# Fitting a nanobody to a DUF484 family protein

How does a binder grip a surface made largely of alanine, proline and leucine? This site on a DUF484 family protein from Maricaulaceae offers modest nonpolar side chains, exposed backbone and a few charged loop residues. A binder has to cover the nonpolar parts while finding partners for the polar groups it takes away from water.

The target sequence is: MDGWTMIGIKRMRPNPVPAARETADTPDWRSAILADPSRVLADAELMNTLLGVQADTNVTDLNAAARARLQSEITLLKAANKDLLDRLRGNLAAQASAHAAVMGLMDEPSLSALDRRLAGHTATTLGLEAVRVCLEGITALPRAIAILPAAPGLKMAMMGEASECLGAPDPRLSAPIYGVQASRVASEAVIALEGRGFSGVLCLGSARRDAFRLDDAADLAHFLARVLERRLEALMER

The starting nanobody (VHH) is: EVQLVESGGGLVQAGGSLRLSCVASGIDSYLVFVAWYRQPPGNERDWVATIFEEKTFYADSVKGRFTVSRDNAKNTLYLQMNSLEPEDTATYYCWDQQSNIWGQGTLVTVSS

In silico complex, binder last:
Amino acid sequence: MDGWTMIGIKRMRPNPVPAARETADTPDWRSAILADPSRVLADAELMNTLLGVQADTNVTDLNAAARARLQSEITLLKAANKDLLDRLRGNLAAQASAHAAVMGLMDEPSLSALDRRLAGHTATTLGLEAVRVCLEGITALPRAIAILPAAPGLKMAMMGEASECLGAPDPRLSAPIYGVQASRVASEAVIALEGRGFSGVLCLGSARRDAFRLDDAADLAHFLARVLERRLEALMER
Amino acid sequence: EVQLVESGGGLVQAGGSLRLSCVASGIDSYLVFVAWYRQPPGNERDWVATIFEEKTFYADSVKGRFTVSRDNAKNTLYLQMNSLEPEDTATYYCWDQQSNIWGQGTLVTVSS
Repeated sequence: MDGWTMIGIKRMRPNPVPAARETADTPDWRSAILADPSRVLADAELMNTLLGVQADTNVTDLNAAARARLQSEITLLKAANKDLLDRLRGNLAAQASAHAAVMGLMDEPSLSALDRRLAGHTATTLGLEAVRVCLEGITALPRAIAILPAAPGLKMAMMGEASECLGAPDPRLSAPIYGVQASRVASEAVIALEGRGFSGVLCLGSARRDAFRLDDAADLAHFLARVLERRLEALMER
Repeated sequence: EVQLVESGGGLVQAGGSLRLSCVASGIDSYLVFVAWYRQPPGNERDWVATIFEEKTFYADSVKGRFTVSRDNAKNTLYLQMNSLEPEDTATYYCWDQQSNIWGQGTLVTVSS
């Protein structure tokens, strides 16, 4: 008895011999496979059995290690792709909010109206705890919240010659800049303002430490600052 | 409540020197961001000098002649005014930016 009867389906002899012969004619298994290899390949049960025997070899262990390595690489690439998509979605949302905030500033008819817009709608639209504009050499506006007077030198002291500073707020300046919201400001963006008749800073205070880590955050803050410069120039010349 | 009191004003000859003091009371911390302003007779207040930490800033008209400094132990801001000119005649005020409090002022008169 050869060992290949475990391969599954046994071929029956097609033509019986005289009645004195009842033996099933089992061709030599090697010759049968060589004579018709496609029949073996088409037998799913036989092939599954053969592949199961092969799975116990050192070749199977190497394939499993290679598959595990590839699966690990796919997991890393999927995580990187998700991170990239999340960052792109965050940038698009930030851009939409910045555009909405700018549109809200365009038609304010006075410094007092601009102040209220900056303190309220602008901060809410940008998802910030506070928006402040500190201007050197101006007279304080009555009841102003967002547009604040500053002694000349504040911009240089906060920023030097930089056009932007991102990070944690200075604890000594946080209260006068952000008022009651100061304790909630965990990160800030400070953008230089320069216009005809004034110099100062735009301060954006966020409750999140990572609010200004997006690649486009500085560009959007600068866009807001450039719009504010034009609005302030127009309103202060009146 | 924060209070600022200026002193050291008076009459001085052109080319002379004065040192003004601004003493702060009612604050638990140091004077961090403080400025000197002056109001010439019949005119609006003009900025003179600012001190923030160790950094100092001056109006062009006083640069090189005036020096602002601070003694944190005494909560006192100083303005050293040298080479005084008649155009420096004004009431001088200190202003604490954090509290938005002004002193009552000290008069400086520079005679020719």

Residues are numbered sequentially along each chain, without an antibody numbering scheme. All structures and outcomes here are computed predictions, and none has been tested by experiment. Each candidate is made from and compared with the parent sequence, meaning the best design so far.

## The starting interface

True or false: F33Y/T50I/Q97L boosts the binder's predicted affinity for the target? False; it falls sharply. In the parent sequence, binder F33 rests against target A151 and L154, while binder T50 and Q97 hydrogen-bond to the backbone of target P152 and A151, respectively. The candidate has no reliable pose. Removing polar anchors is a plausible cause, but the mutations cannot be judged separately here.

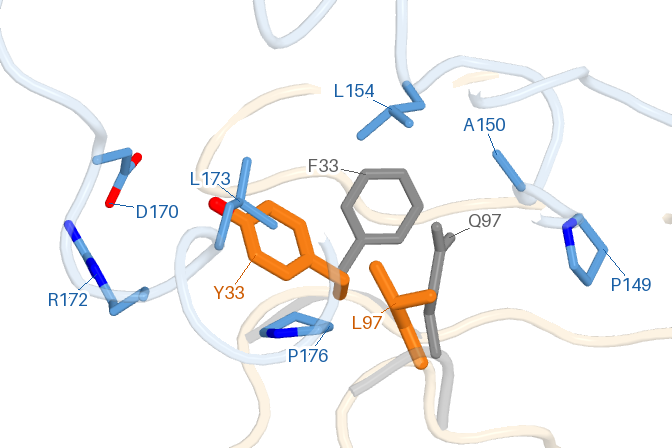
F33Y and Q97L are overlaid on the parent pose near target A150, L154 and P176, with old side chains gray, new ones orange and target residues blue. Dashes in these pictures mark polar contacts in a single prediction; the discussion ignores those that don't recur across predictions.

Should T50L be considered a downgrade from the parent sequence? Yes, a large one in the prediction. Threonine at this CDR2 position hydrogen-bonds to the backbone of target P152, whereas with leucine no convincing complex forms. Proline has no backbone NH, so the partner is presumably its carbonyl oxygen, to which a leucine side chain cannot donate.

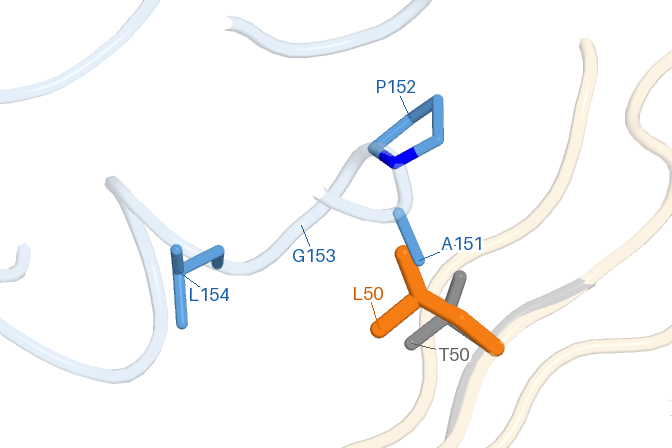
T50L is laid onto the parent pose beside target A151 through L154.

Is predicted binding worse or better with S29N? Better. Neither serine nor asparagine at this CDR1 position keeps steady contact with the target, so the contacts do not explain the gain. An effect on the loop's shape is possible. S29N joins the parent sequence.

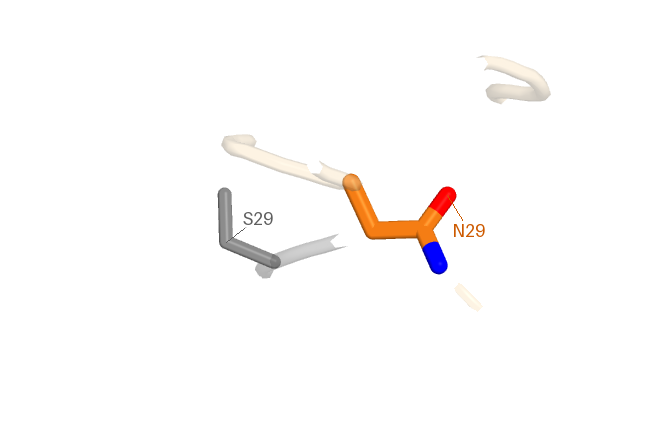
S29N is shown with no target residue close enough to draw.

## CDR2 and its surroundings

Is it true that F52E raises predicted affinity? No, it lowers it greatly. Binder F52 lies against target A157 and L173, but glutamate makes no lasting contact. A hydrogen bond that binder Q97 makes to the backbone of target P149 in the parent sequence also disappears. A charged group probably suits this nonpolar patch poorly, especially with the acidic target D170 nearby.

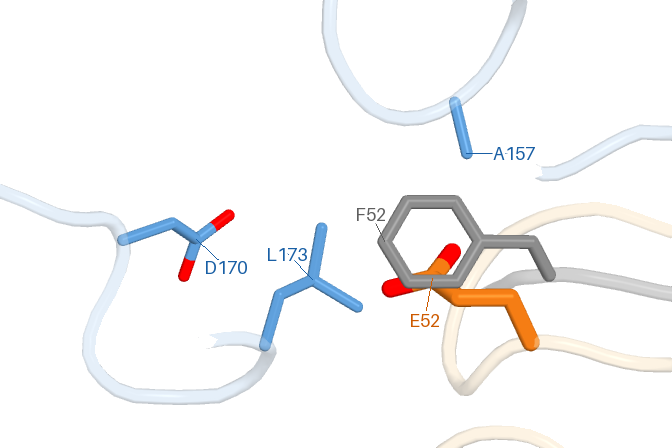
F52E is shown with target A157, D170 and L173.

Does F33R count as a step down? Yes, a steep predicted drop. The CDR1 phenylalanine sits against target A151 and L154, and with arginine there is no dependable pose. The likely difficulty is placing a long, charged side chain among nonpolar groups that cannot make up for the water it loses.

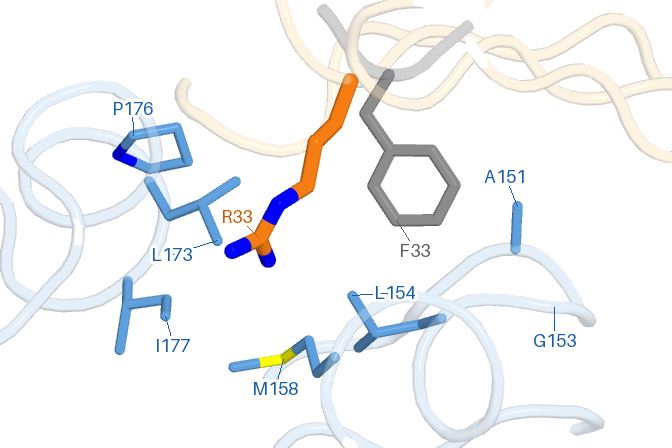
F33R is shown with target residues including A151, L154, L173 and I177.

Does modelled binding get worse or better with T50I alone? Much worse. The parent's hydrogen bond to target P152 gives way to an uncertain pose. Isoleucine keeps threonine's branched shape but has an ethyl group in place of the hydroxyl, so branching is apparently not enough. This mutation by itself could account for the first candidate's result.

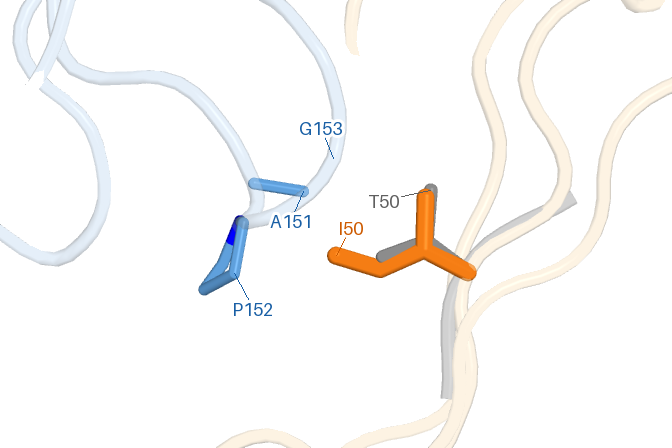
T50I is laid onto the parent pose beside target A151, P152 and G153.

True or false: T50M strengthens predicted binding? False; binding is expected to weaken greatly. Again the binder has no settled placement, where threonine had bonded to the target P152 backbone. Methionine is flexible and can adapt to many spaces, but it is longer and offers no side-chain hydrogen-bond donor.

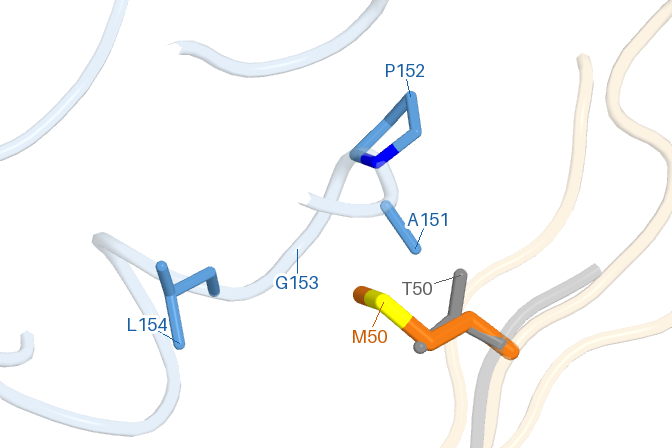
T50M is overlaid on the parent pose next to target A151 through L154.

Would K55M be a downgrade? No, it is essentially a lateral move in the prediction. Binder K55 both touches target A157 and hydrogen-bonds to its backbone. Methionine keeps only the packing, and neighbouring binder F57 loses touch with A157. This hydrogen bond thus seems dispensable, though exchanging it brings no gain, and the parent sequence keeps K55.

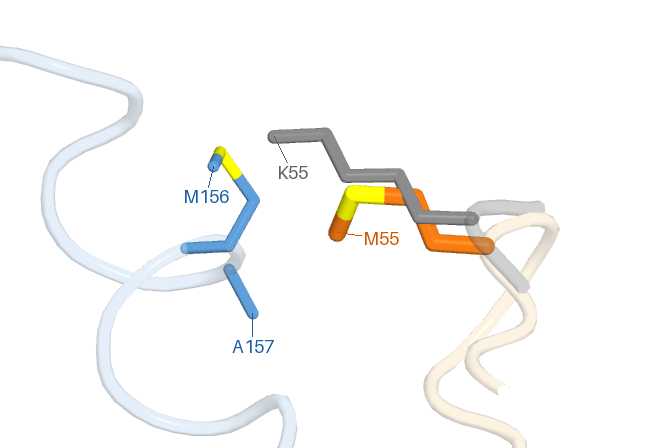
K55M is shown with target M156 and A157.

Is the binder expected to do worse or better with T50D? Far worse. No credible pose remains, although aspartate is small and polar. When charged, it accepts hydrogen bonds but cannot donate one, and it would probably face the carbonyl of target P152 unfavorably. Like leucine, isoleucine and methionine, it lacks threonine's hydroxyl, which may be the common cause.

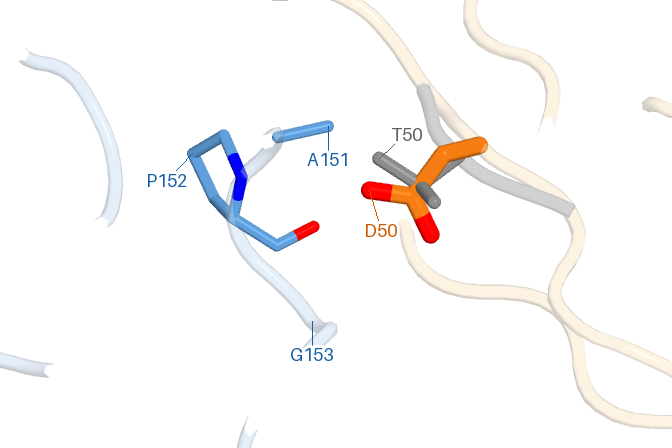
T50D is laid onto the parent pose near target A151, P152 and G153.

## CDR3 and the rim of the site

Is it true that Q97F boosts predicted affinity? Yes, it goes up. In CDR3, glutamine hydrogen-bonds to the backbone of target P149 and A151 and touches A150. Phenylalanine gives up those bonds but spreads across target L148, P149, A150, P176 and I177. Covering this broad nonpolar patch appears to be worth more than the polar contacts it replaces. Q97F is carried forward.

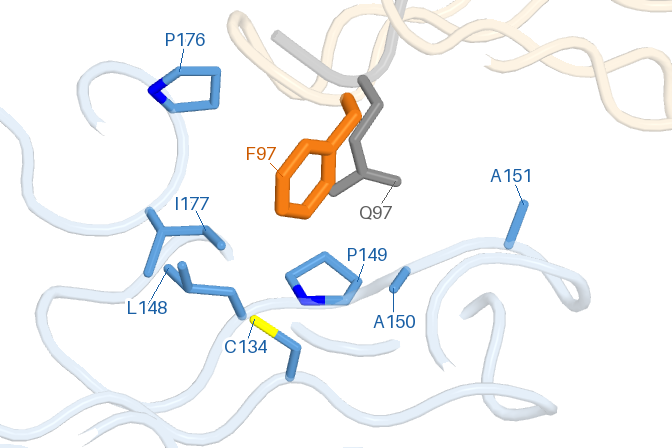
Q97F is shown with target residues including L148, P149, A150, P176 and I177.

Should E53Q be regarded as a downgrade? Yes, the predicted loss is large. Binder E53, in CDR2, forms a salt bridge with target R172 while lying near the like charge of target D170. Glutamine still touches R172 but cannot form the bridge. Binder K55 also loses its hold on target A157, and binder W95 its contact with target P149. The attraction to R172 seems to outweigh any repulsion from D170, and may help seat the whole binder.

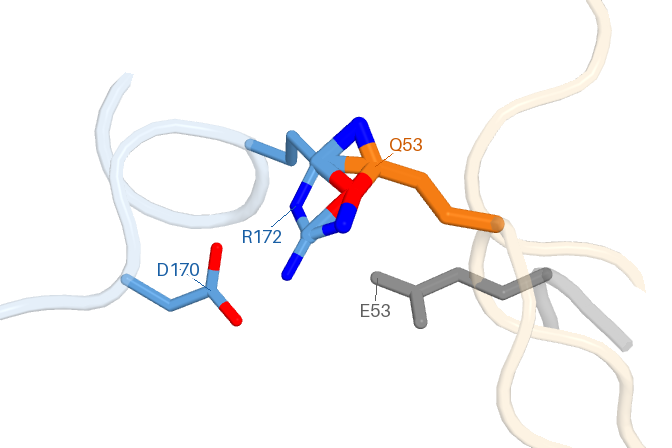
E53Q is shown with target D170 and R172.

Is computed binding worse or better with D28T? Neither; it is about the same. This CDR1 position has no steady target contact with either residue. Binder F97 trades contact with target L148 for contact with target L173, apparently an even exchange. The parent sequence keeps D28.

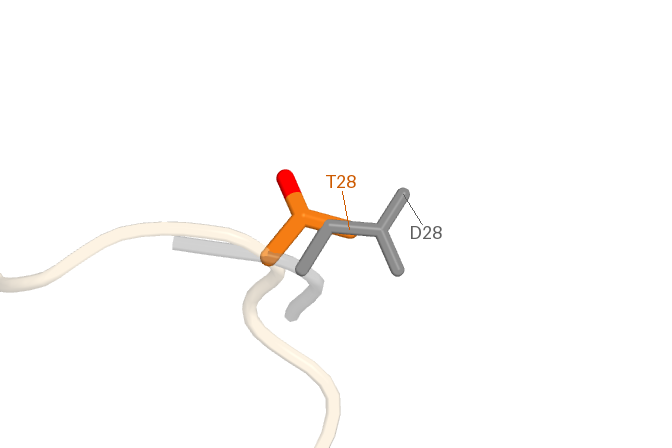
D28T is shown with no target residue in drawing range.

## The face formed by the CDR loops

True or false: F33L improves predicted affinity? False; it drops a long way. Leucine still reaches target L154 but loses phenylalanine's contact with target A151. Taken with F33R, this suggests that the position needs both nonpolar character and the breadth of a ring.

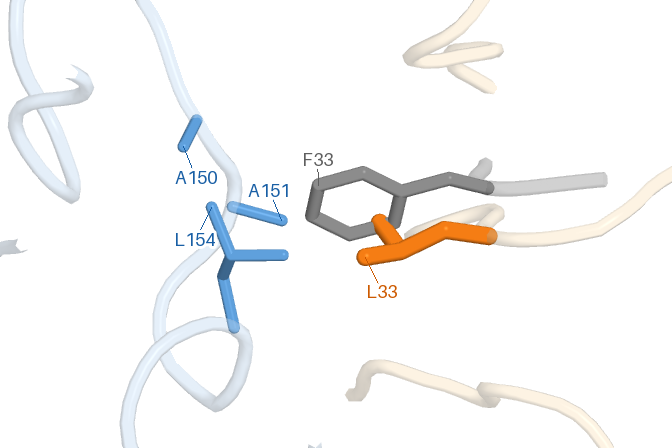
F33L is shown with target A150, A151 and L154.

Is F33Y/W95N/F97N a step back from the parent sequence? Yes, a large predicted one. The binder's F33, W95 and F97 together cover target L148 through A151, along with L154, P176 and I177. The candidate cannot be placed with confidence. Replacing the CDR3 rings with small amides probably strips away much of that cover, though the share of each mutation is unknown.

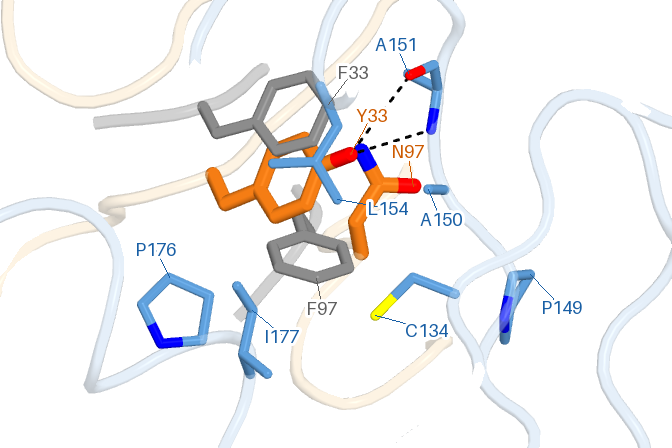
F97N and F33Y are shown with target residues including P149, A150, A151, L154 and I177.

Does K55M/F97Q/Q98E make modelled binding worse or better? Worse. Binder Q97 regains its backbone hydrogen bonds to target P149 and A151 but gives up L148, P176 and I177, while binder M55 lacks the bond to target A157. Binder E98 keeps contact with target P176 and adds A175, and binder T50 now touches target A151. Given the earlier single mutations, losing F97 is the likeliest cause, but Q98E is untested alone.

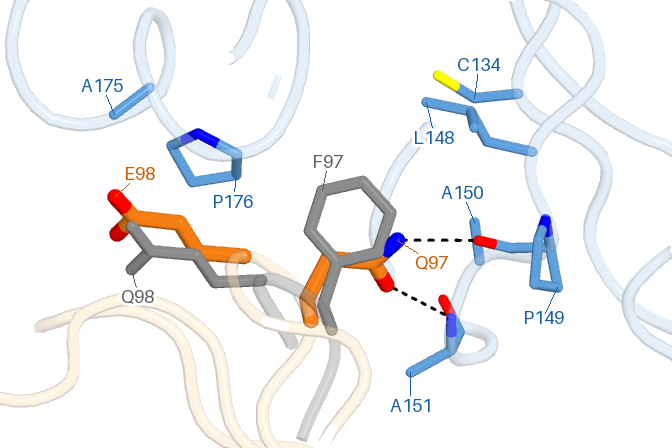
F97Q and Q98E are shown with target residues including P149, A151, A175 and P176.

Is it true that F52V/Q98I/N100S raises predicted affinity? Yes, it rises. Binder V52 keeps phenylalanine's contacts with target A157 and L173 and adds L154. Binder I98 rests on target P176, as glutamine did. Binder N100 only grazes target L141, P142, R143 and P149, whereas S100 sits against R143 and hydrogen-bonds to it.

Elsewhere, binder F33 reaches target A150, binder E53 reaches target L173, and binder E54 gains a salt bridge with target R172. Smaller side chains may let the surfaces settle together, but no one mutation can be credited. All of them enter the parent sequence.

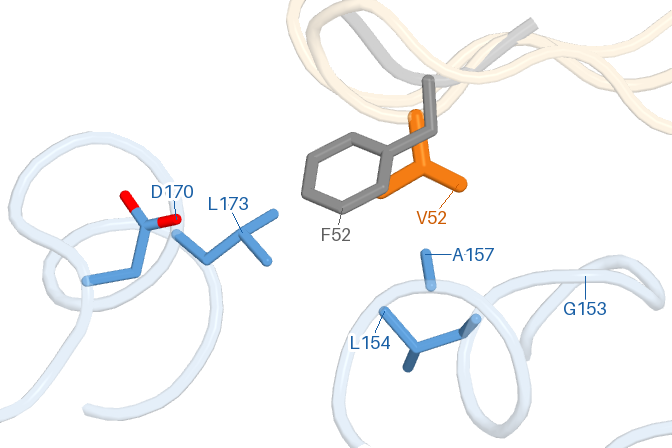
F52V is shown with target residues including L154, A157 and L173.

Should T50I/F57N/S99I be considered a downgrade? Yes, a severe one in the prediction. In the parent sequence, binder T50 bonds to target P152, binder F57 covers target G153, M156 and A157, and binder S99 just brushes target R143. The candidate has no trustworthy pose. T50I was very damaging alone in an earlier parent and may be enough here, leaving the effects of F57N and S99I unresolved.

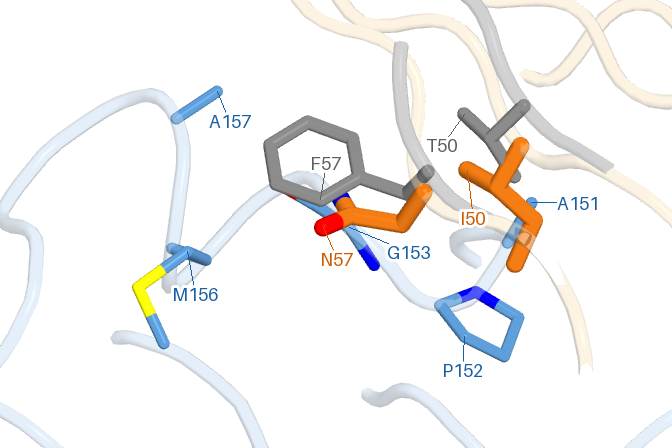
T50I and F57N are overlaid on the parent pose near target P152, G153, M156 and A157.

## What this target wants from a binder

The best design overall carries S29N/F52V/Q97F/Q98I/N100S. It is predicted to bind far better than the starting nanobody, and its interface is modelled with confidence.

Its sequence is: EVQLVESGGGLVQAGGSLRLSCVASGIDNYLVFVAWYRQPPGNERDWVATIVEEKTFYADSVKGRFTVSRDNAKNTLYLQMNSLEPEDTATYYCWDFISSIWGQGTLVTVSS

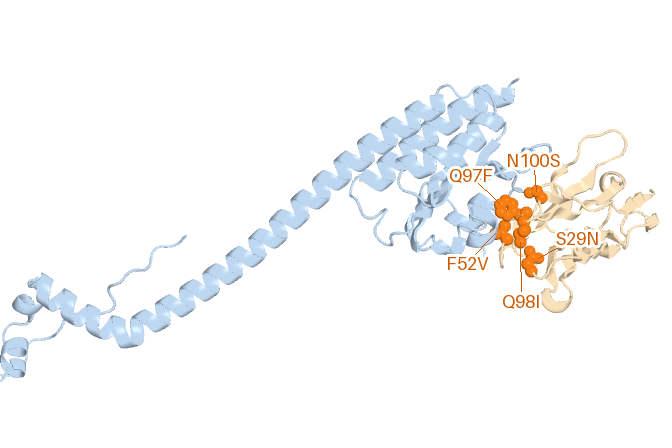
The final complex shows the target in pale blue and the binder in pale orange, with side chains that differ from the start as orange spheres.

The predictions favor broad nonpolar cover held in place by well-matched polar groups. Binder F33 supplies a ring over target A150, A151 and L154, and binder F97 another over the patch from target L148 and P149 to P176 and I177. Position 52 appears to need a nonpolar side chain against target A157 and L173, with valine sufficient in the final combination. Binder W47, F57, W95 and I98 extend the cover, although none is tested individually.

The favored polar anchors are threonine at binder position 50, facing the target P152 backbone, and glutamate at 53, paired with target R172. Binder E54 adds a salt bridge to R172 and binder S100 a hydrogen bond to target R143, but their separate worth is unknown. Asparagine is favored at binder position 29 for reasons the contacts do not reveal, while positions 28 and 55 tolerate the substitutions tried.

The predictions argue against replacing binder T50 with a larger nonpolar or an acidic residue, neutralizing E53, putting arginine or leucine at 33, or putting glutamate at 52. A backbone hydrogen bond has to be judged in its own setting: the one from position 50 appears essential, the one from 55 seems optional, and those from 97 are better traded for a ring.